# Nanobody design review: a loop-rich site on NADH-flavin reductase

This site on NADH-flavin reductase from Betaproteobacteria is made mostly of loops, where valine, leucine, alanine and proline lie among acidic and polar groups. A binder has to cover the nonpolar surface while leaving those groups either in water or paired with a suitable partner.

Target sequence: MVVGGAGSLEVAPGVQLVDTPEFPEQWKASALGAREALNLLRAETELNWTLLSPSAMLQPGQRTGQFRLGKDQLLVDAEGNSHISVEDYAVAMIDELEKGEHPRSRFTVGY

Starting nanobody (VHH): QVQLVESGGGLVQAGGSLRLSCAASGATSSIYRMTWFRQAPGKEREFVAAVYLSSGGTTYLPSVKGRFTISRDNAKNTVYLQMSSLKPEDTAVYYCGGGRGRYSLLDERFDYWGQGTQVTVSS

Structure prediction before any mutation:
Amino acid sequence: MVVGGAGSLEVAPGVQLVDTPEFPEQWKASALGAREALNLLRAETELNWTLLSPSAMLQPGQRTGQFRLGKDQLLVDAEGNSHISVEDYAVAMIDELEKGEHPRSRFTVGY
Amino acid sequence: QVQLVESGGGLVQAGGSLRLSCAASGATSSIYRMTWFRQAPGKEREFVAAVYLSSGGTTYLPSVKGRFTISRDNAKNTVYLQMSSLKPEDTAVYYCGGGRGRYSLLDERFDYWGQGTQVTVSS
């Protein structure tokens, strides 16, 4: 299980979050590194890896147990925000460790 | 309420150029970005280009990058799409959308839409 970044999630087909002009410059180097890590994992043929990307905003909040899962597209709520609490990100990670529902793939979590 | 009106569409030969306009009126201060989409007959609506109103930053569909330029005239509340090196596959109705959300460029996340302007590129 790998802690991923949100930068490689798509905001439209063919358009990744890290490549948008509103992506904060202070985070860009780490987001590009996380994208490269995902590219390397996708070439892996032996290890049973799973990577969980957060929403665009990952912040301390509440443990609700109520969230959505996605694949390669950024999850955005009805207000146009992309967020998940650290607590619920951890819940999604533990759920995957117990269930193994995303073998050799990246998934994402958001409200 | 915001009203968006597209104009500038028409018939053009392949390799030619067109400039689309999207005039915004009403409560425009709530719009975070302005976006062009297009929809060809029998196809889903497709993101083309966006401009972010606070930074002036732009994002493009990869297949139009280098050929299309989005810009804004803040004084006129108007967004332009300059299209050059047009190809028959660029034929579509072009829509202007305005959204209050920060992240998704998918059309179901915009609060405001224009009625569209037809662009036809002949071979």

Residues are numbered sequentially along each chain, not by an antibody scheme. The structures and binding effects described here, however plausible, are computed and have not been measured. Each candidate is made from the current lead and compared with it, beginning with the starting nanobody.

## The middle of CDR3 and the CDR2 contact with target Glu22

The first candidate, Y103E/S104G, changes neighboring CDR3 residues. Binder Tyr103 rests against target Leu17, Ala56, Leu74, Asn81 and Ser82, while Ser104 meets target Val76. The pair is predicted to weaken binding greatly, and no reliable bound structure emerges. Putting a carboxylate on a largely nonpolar patch is a likely cost, though the glycine may also loosen the loop.

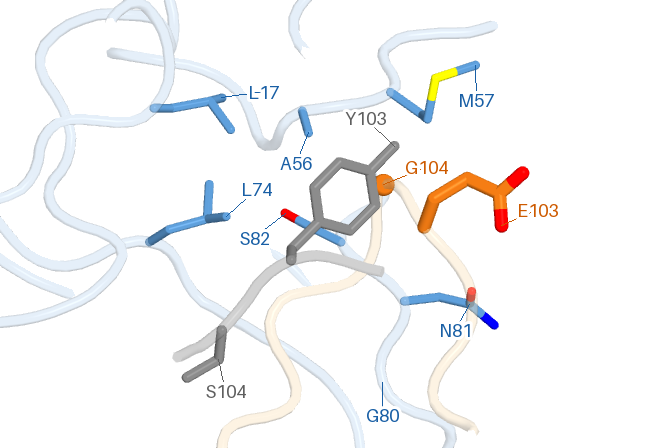
Y103E/S104G is overlaid on the starting pose near target Leu17, Ala56, Leu74 and Ser82, with old side chains gray, new ones orange and target residues blue. These views use one predicted model apiece and draw its polar contacts as dashes; the text follows the consensus of the predictions, so the two can differ.

S55Q lengthens a CDR2 serine that hydrogen-bonds to target Glu22. It comes out behind in the prediction. The binder's placement becomes uncertain, perhaps because glutamine holds its donor group too far out to reproduce the serine's bond.

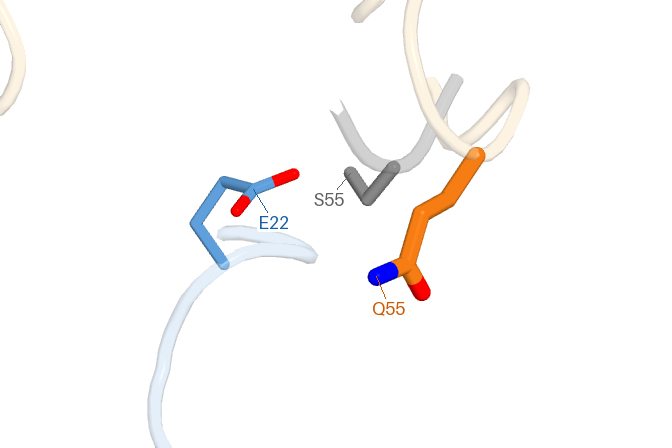
S55Q is shown with target Glu22.

In CDR3, L105T replaces a leucine that lies against target Val11 and Ala12 and shares a backbone-to-backbone hydrogen bond with Val11. The swap is computed to be highly unfavorable, with no dependable pose. The shorter, more polar threonine probably covers this loop less well.

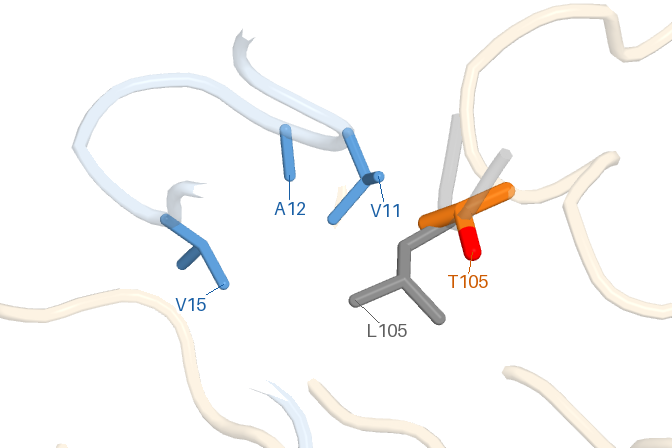
L105T is shown with target Val11, Ala12 and Val15.

S55D returns to the binder serine that bonds to target Glu22. This candidate is predicted to diminish binding sharply. Its contacts cannot be assigned, but aspartate would remove a donor and set one negative charge beside another. The starting nanobody remains the current lead.

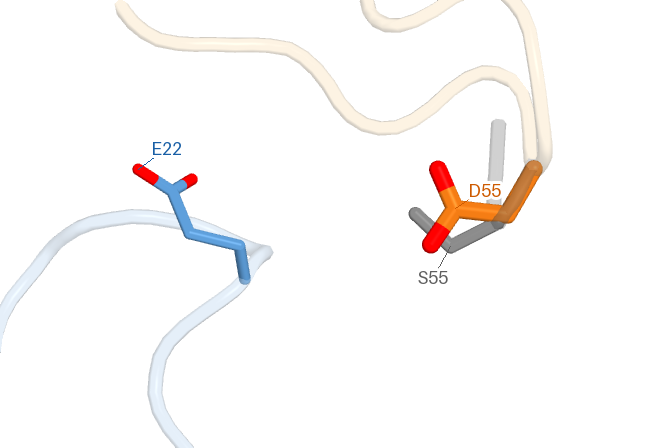
S55D is shown beside target Glu22.

## Along CDR3 and the edge of CDR2

S54K/R109D alters two loops. Ser54 in CDR2 only grazes target Glu22, while Arg109 in CDR3 hydrogen-bonds to the backbone of target Val76 and Asp77 and sits near target Arg68. Together the swaps are predicted to strengthen binding, and both enter the current lead. Lys54 finds no steady partner, Asp109 just brushes target Val76, and binder Tyr103 loses its contact with target Asn81. Relief of the repulsion from Arg68 may outweigh the lost bonds, or the lysine may suit the acidic surroundings; neither swap can be credited alone.

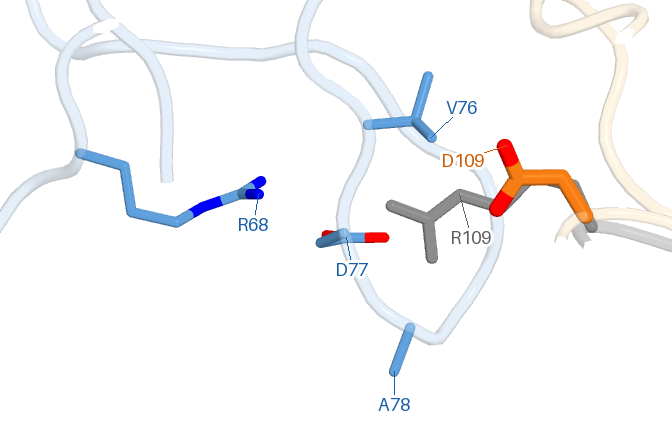
R109D is shown with target Arg68, Val76, Asp77 and Ala78.

L105F puts an aromatic ring where binder Leu105 contacts target Val11 and bonds to its backbone. The candidate comes out far behind in the prediction and has no well-defined pose. Phenylalanine is also nonpolar, so size or shape seems to matter here.

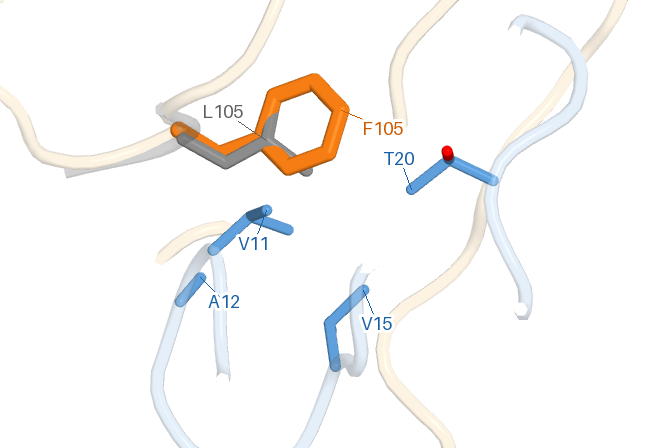
L105F is shown with target Val11, Ala12, Val15 and Thr20.

Y103R exchanges the binder tyrosine that covers target Leu17, Ala56, Leu74 and Ser82. Binding is predicted to weaken greatly. No trustworthy complex is available, but a flexible, charged chain is plausibly a poor substitute for a ring on this patch.

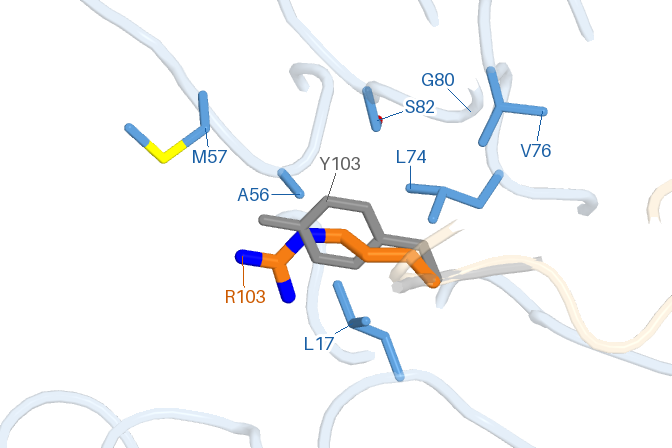
Y103R is shown among target Leu17, Ala56, Leu74 and Ser82.

With L105I, the binder leucine against target Val11 becomes its isomer. This is computed to be strongly unfavorable, and the binding mode is unresolved. Branching next to the backbone may disturb the fit or the hydrogen bond to Val11. Together with threonine and phenylalanine, the result suggests a need for leucine's particular shape.

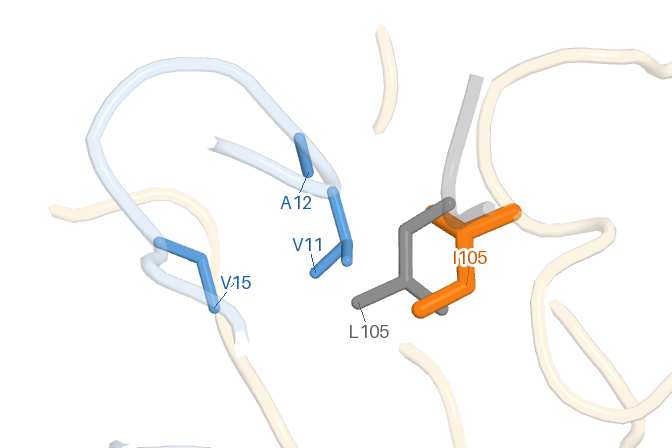
L105I is shown with target Val11, Ala12 and Val15.

R102E reverses the charge of a CDR3 residue in only marginal contact with target Glu22 and Gly80. The swap is predicted to diminish binding severely, leaving no convincing pose. Such light contacts do not explain the loss, although repulsion from nearby target acids could contribute.

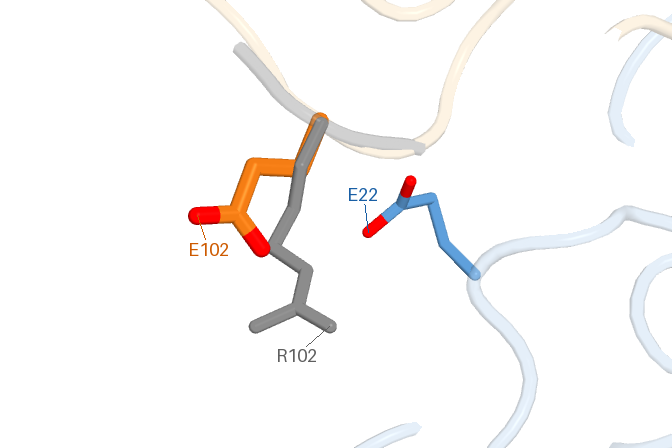
R102E is shown with target Glu22.

G57H/Y103F enlarges a CDR2 glycine that skims target Pro21 and removes the hydroxyl from binder Tyr103, which lies on target Leu17, Ala56, Leu74 and Ser82. In the prediction it comes out far behind, without a settled placement. The hydroxyl may matter, or histidine may crowd CDR2, and the two effects cannot be separated.

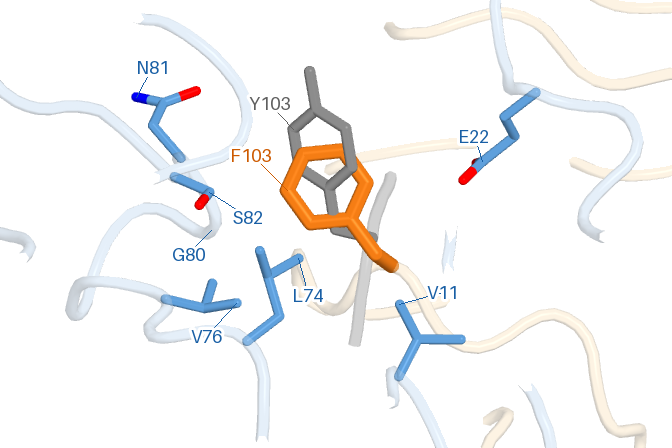
Y103F is shown with surrounding target residues, including Leu74, Val76, Asn81 and Ser82.

E108R reverses a CDR3 charge that has no persistent target contact. It is predicted to boost binding and joins the current lead. Arg108 reaches target Gln73 only lightly, so the gain may owe more to replacing an acid with a base near an acidic site than to direct contact.

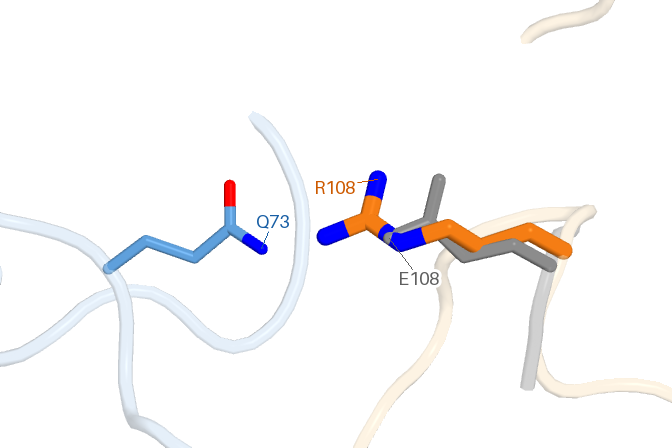
E108R is shown with target Gln73.

## CDR1 and the target's Val11–Pro13 loop

Y32D replaces a CDR1 tyrosine that hydrogen-bonds to target Glu22. The change is computed to be unfavorable. Asp32 makes no lasting contact, and binder Ser55 also loses its bond to Glu22, which suggests that the new acid pushes the glutamate away.

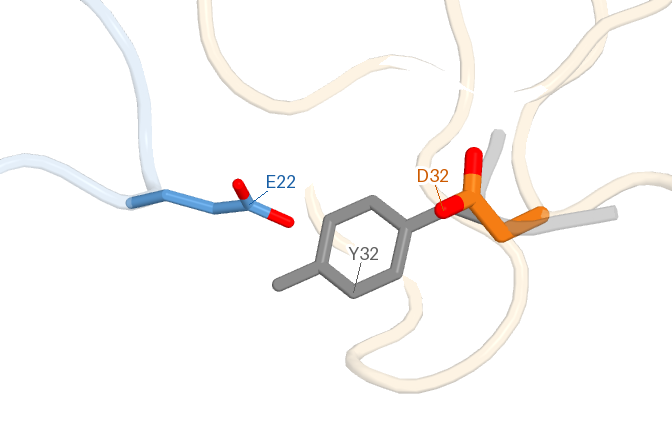
Y32D is shown with target Glu22.

L106Y enlarges a CDR3 leucine that sits against target Ala12 and Gln73. This candidate comes out ahead in the prediction and becomes the current lead. Tyr106 keeps those contacts and adds target Val11 and Pro13, so broader coverage of the loop is the likely benefit.

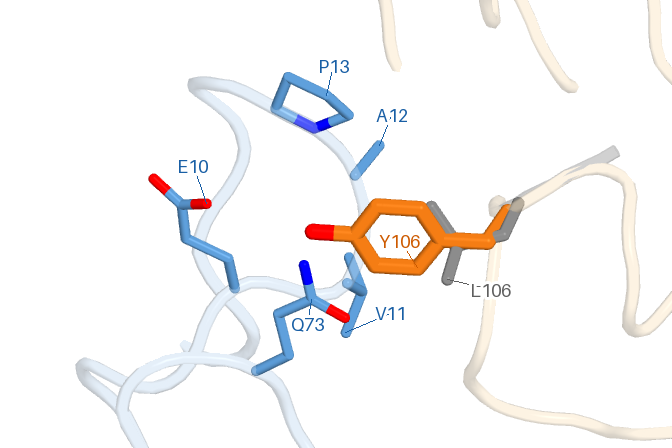
L106Y is shown with target Glu10, Val11, Ala12, Pro13 and Gln73.

S29D adds an acid at a CDR1 position with no regular target partner. Predicted binding is essentially unchanged, and the swap is not carried forward. Asp29 also makes no steady contact, and is probably too distant for its charge to matter.

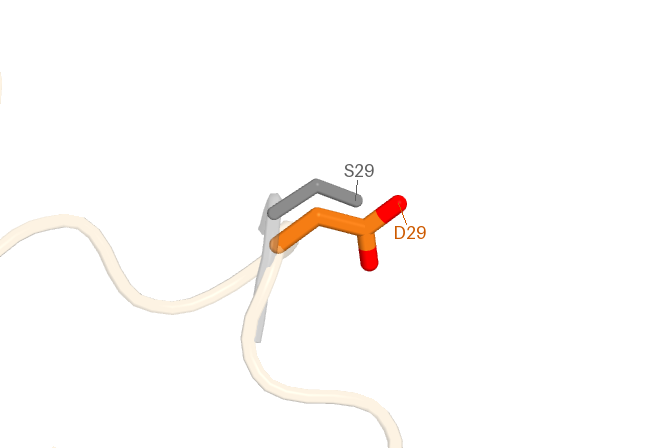
S29D is shown with no target residue close enough to draw.

## The rim at target Val76 and the binder's aromatic contacts

D109I puts a nonpolar side chain in place of the CDR3 aspartate that brushes target Val76. It is predicted to weaken binding greatly, and the pose becomes unreliable. That faint contact cannot account for the result. Aspartate may be favored by the charge of target Arg68, or it may help to shape CDR3.

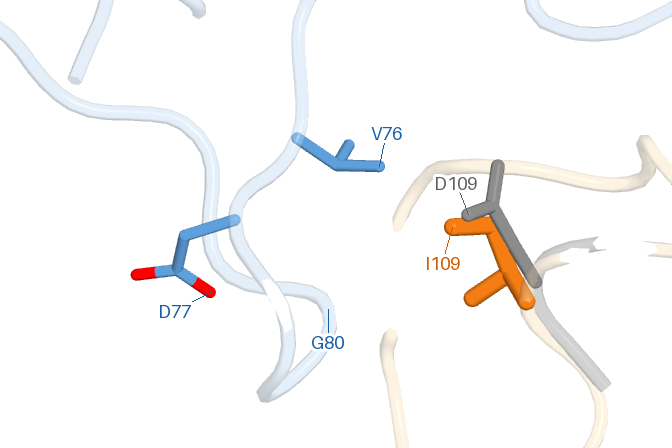
D109I is shown with target Val76, Asp77 and Gly80.

Y52F/L105E changes the CDR2 tyrosine lying on target Pro21 and Glu22, along with the CDR3 leucine paired with target Val11. The combination is computed to be very unfavorable. Phe52 retains the tyrosine's contacts. Glu105 keeps the backbone bond but leans on target Ala12 instead of Val11, and binder Phe47 loses contact with target Val15. The glutamate is the likelier cause, given the other swaps at 105, although Y52F is not tested alone.

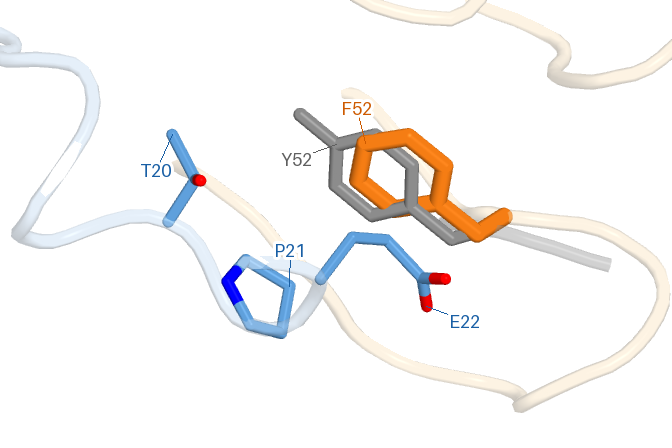
Y52F is shown with target Thr20, Pro21 and Glu22.

R33L/Y106L removes a CDR1 arginine with no stable target contact and restores leucine where binder Tyr106 spans target Val11, Ala12, Pro13 and Gln73. The pair is predicted to diminish binding sharply. Leu33 has no steady partner and Leu106 holds only Gln73, while binder Tyr103 regains target Asn81. Reduced loop coverage fits the earlier L106Y result, but losing Arg33 may add an indirect cost.

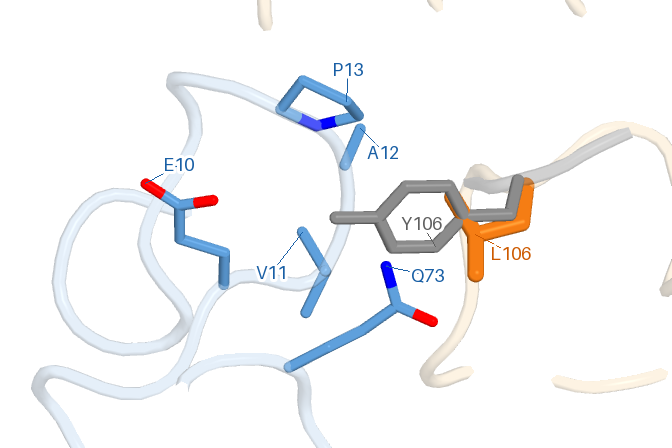
Y106L is shown with target Glu10, Val11, Ala12, Pro13 and Gln73.

## The assembled interface

The best design carries S54K/L106Y/E108R/R109D. It comes out far ahead of the starting nanobody in the prediction, with a confidently modelled interface.

Final sequence: QVQLVESGGGLVQAGGSLRLSCAASGATSSIYRMTWFRQAPGKEREFVAAVYLKSGGTTYLPSVKGRFTISRDNAKNTVYLQMSSLKPEDTAVYYCGGGRGRYSLYDRDFDYWGQGTQVTVSS

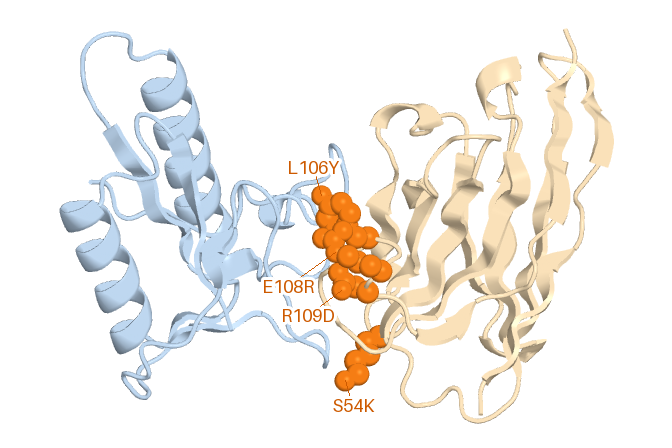
The final complex is shown with the target pale blue, the binder pale orange and the side chains that differ from the start as orange spheres.

The predictions favor an interface carried by CDR3. Binder Tyr103 covers the patch around target Leu17 and Leu74, Leu105 fits against target Val11 and bonds to its backbone, and Tyr106 extends across the Val11–Pro13 loop. In CDR2, Tyr52 lies on target Pro21 and Glu22, and the small donor Ser55 bonds to Glu22. Binder Phe47, Thr59 and Pro62 add contacts around target Ala12, Gly14 and Val15, though no candidate varies them.

At the rim, the predictions favor arginine at 108, which hydrogen-bonds to target Gln73 in the final model, and aspartate at 109, introduced together with Lys54. They disfavor acids at binder positions 32, 55 and 102 near target Glu22, a longer side chain at 55, charge at 103, isoleucine at 109, and every tested replacement for Leu105.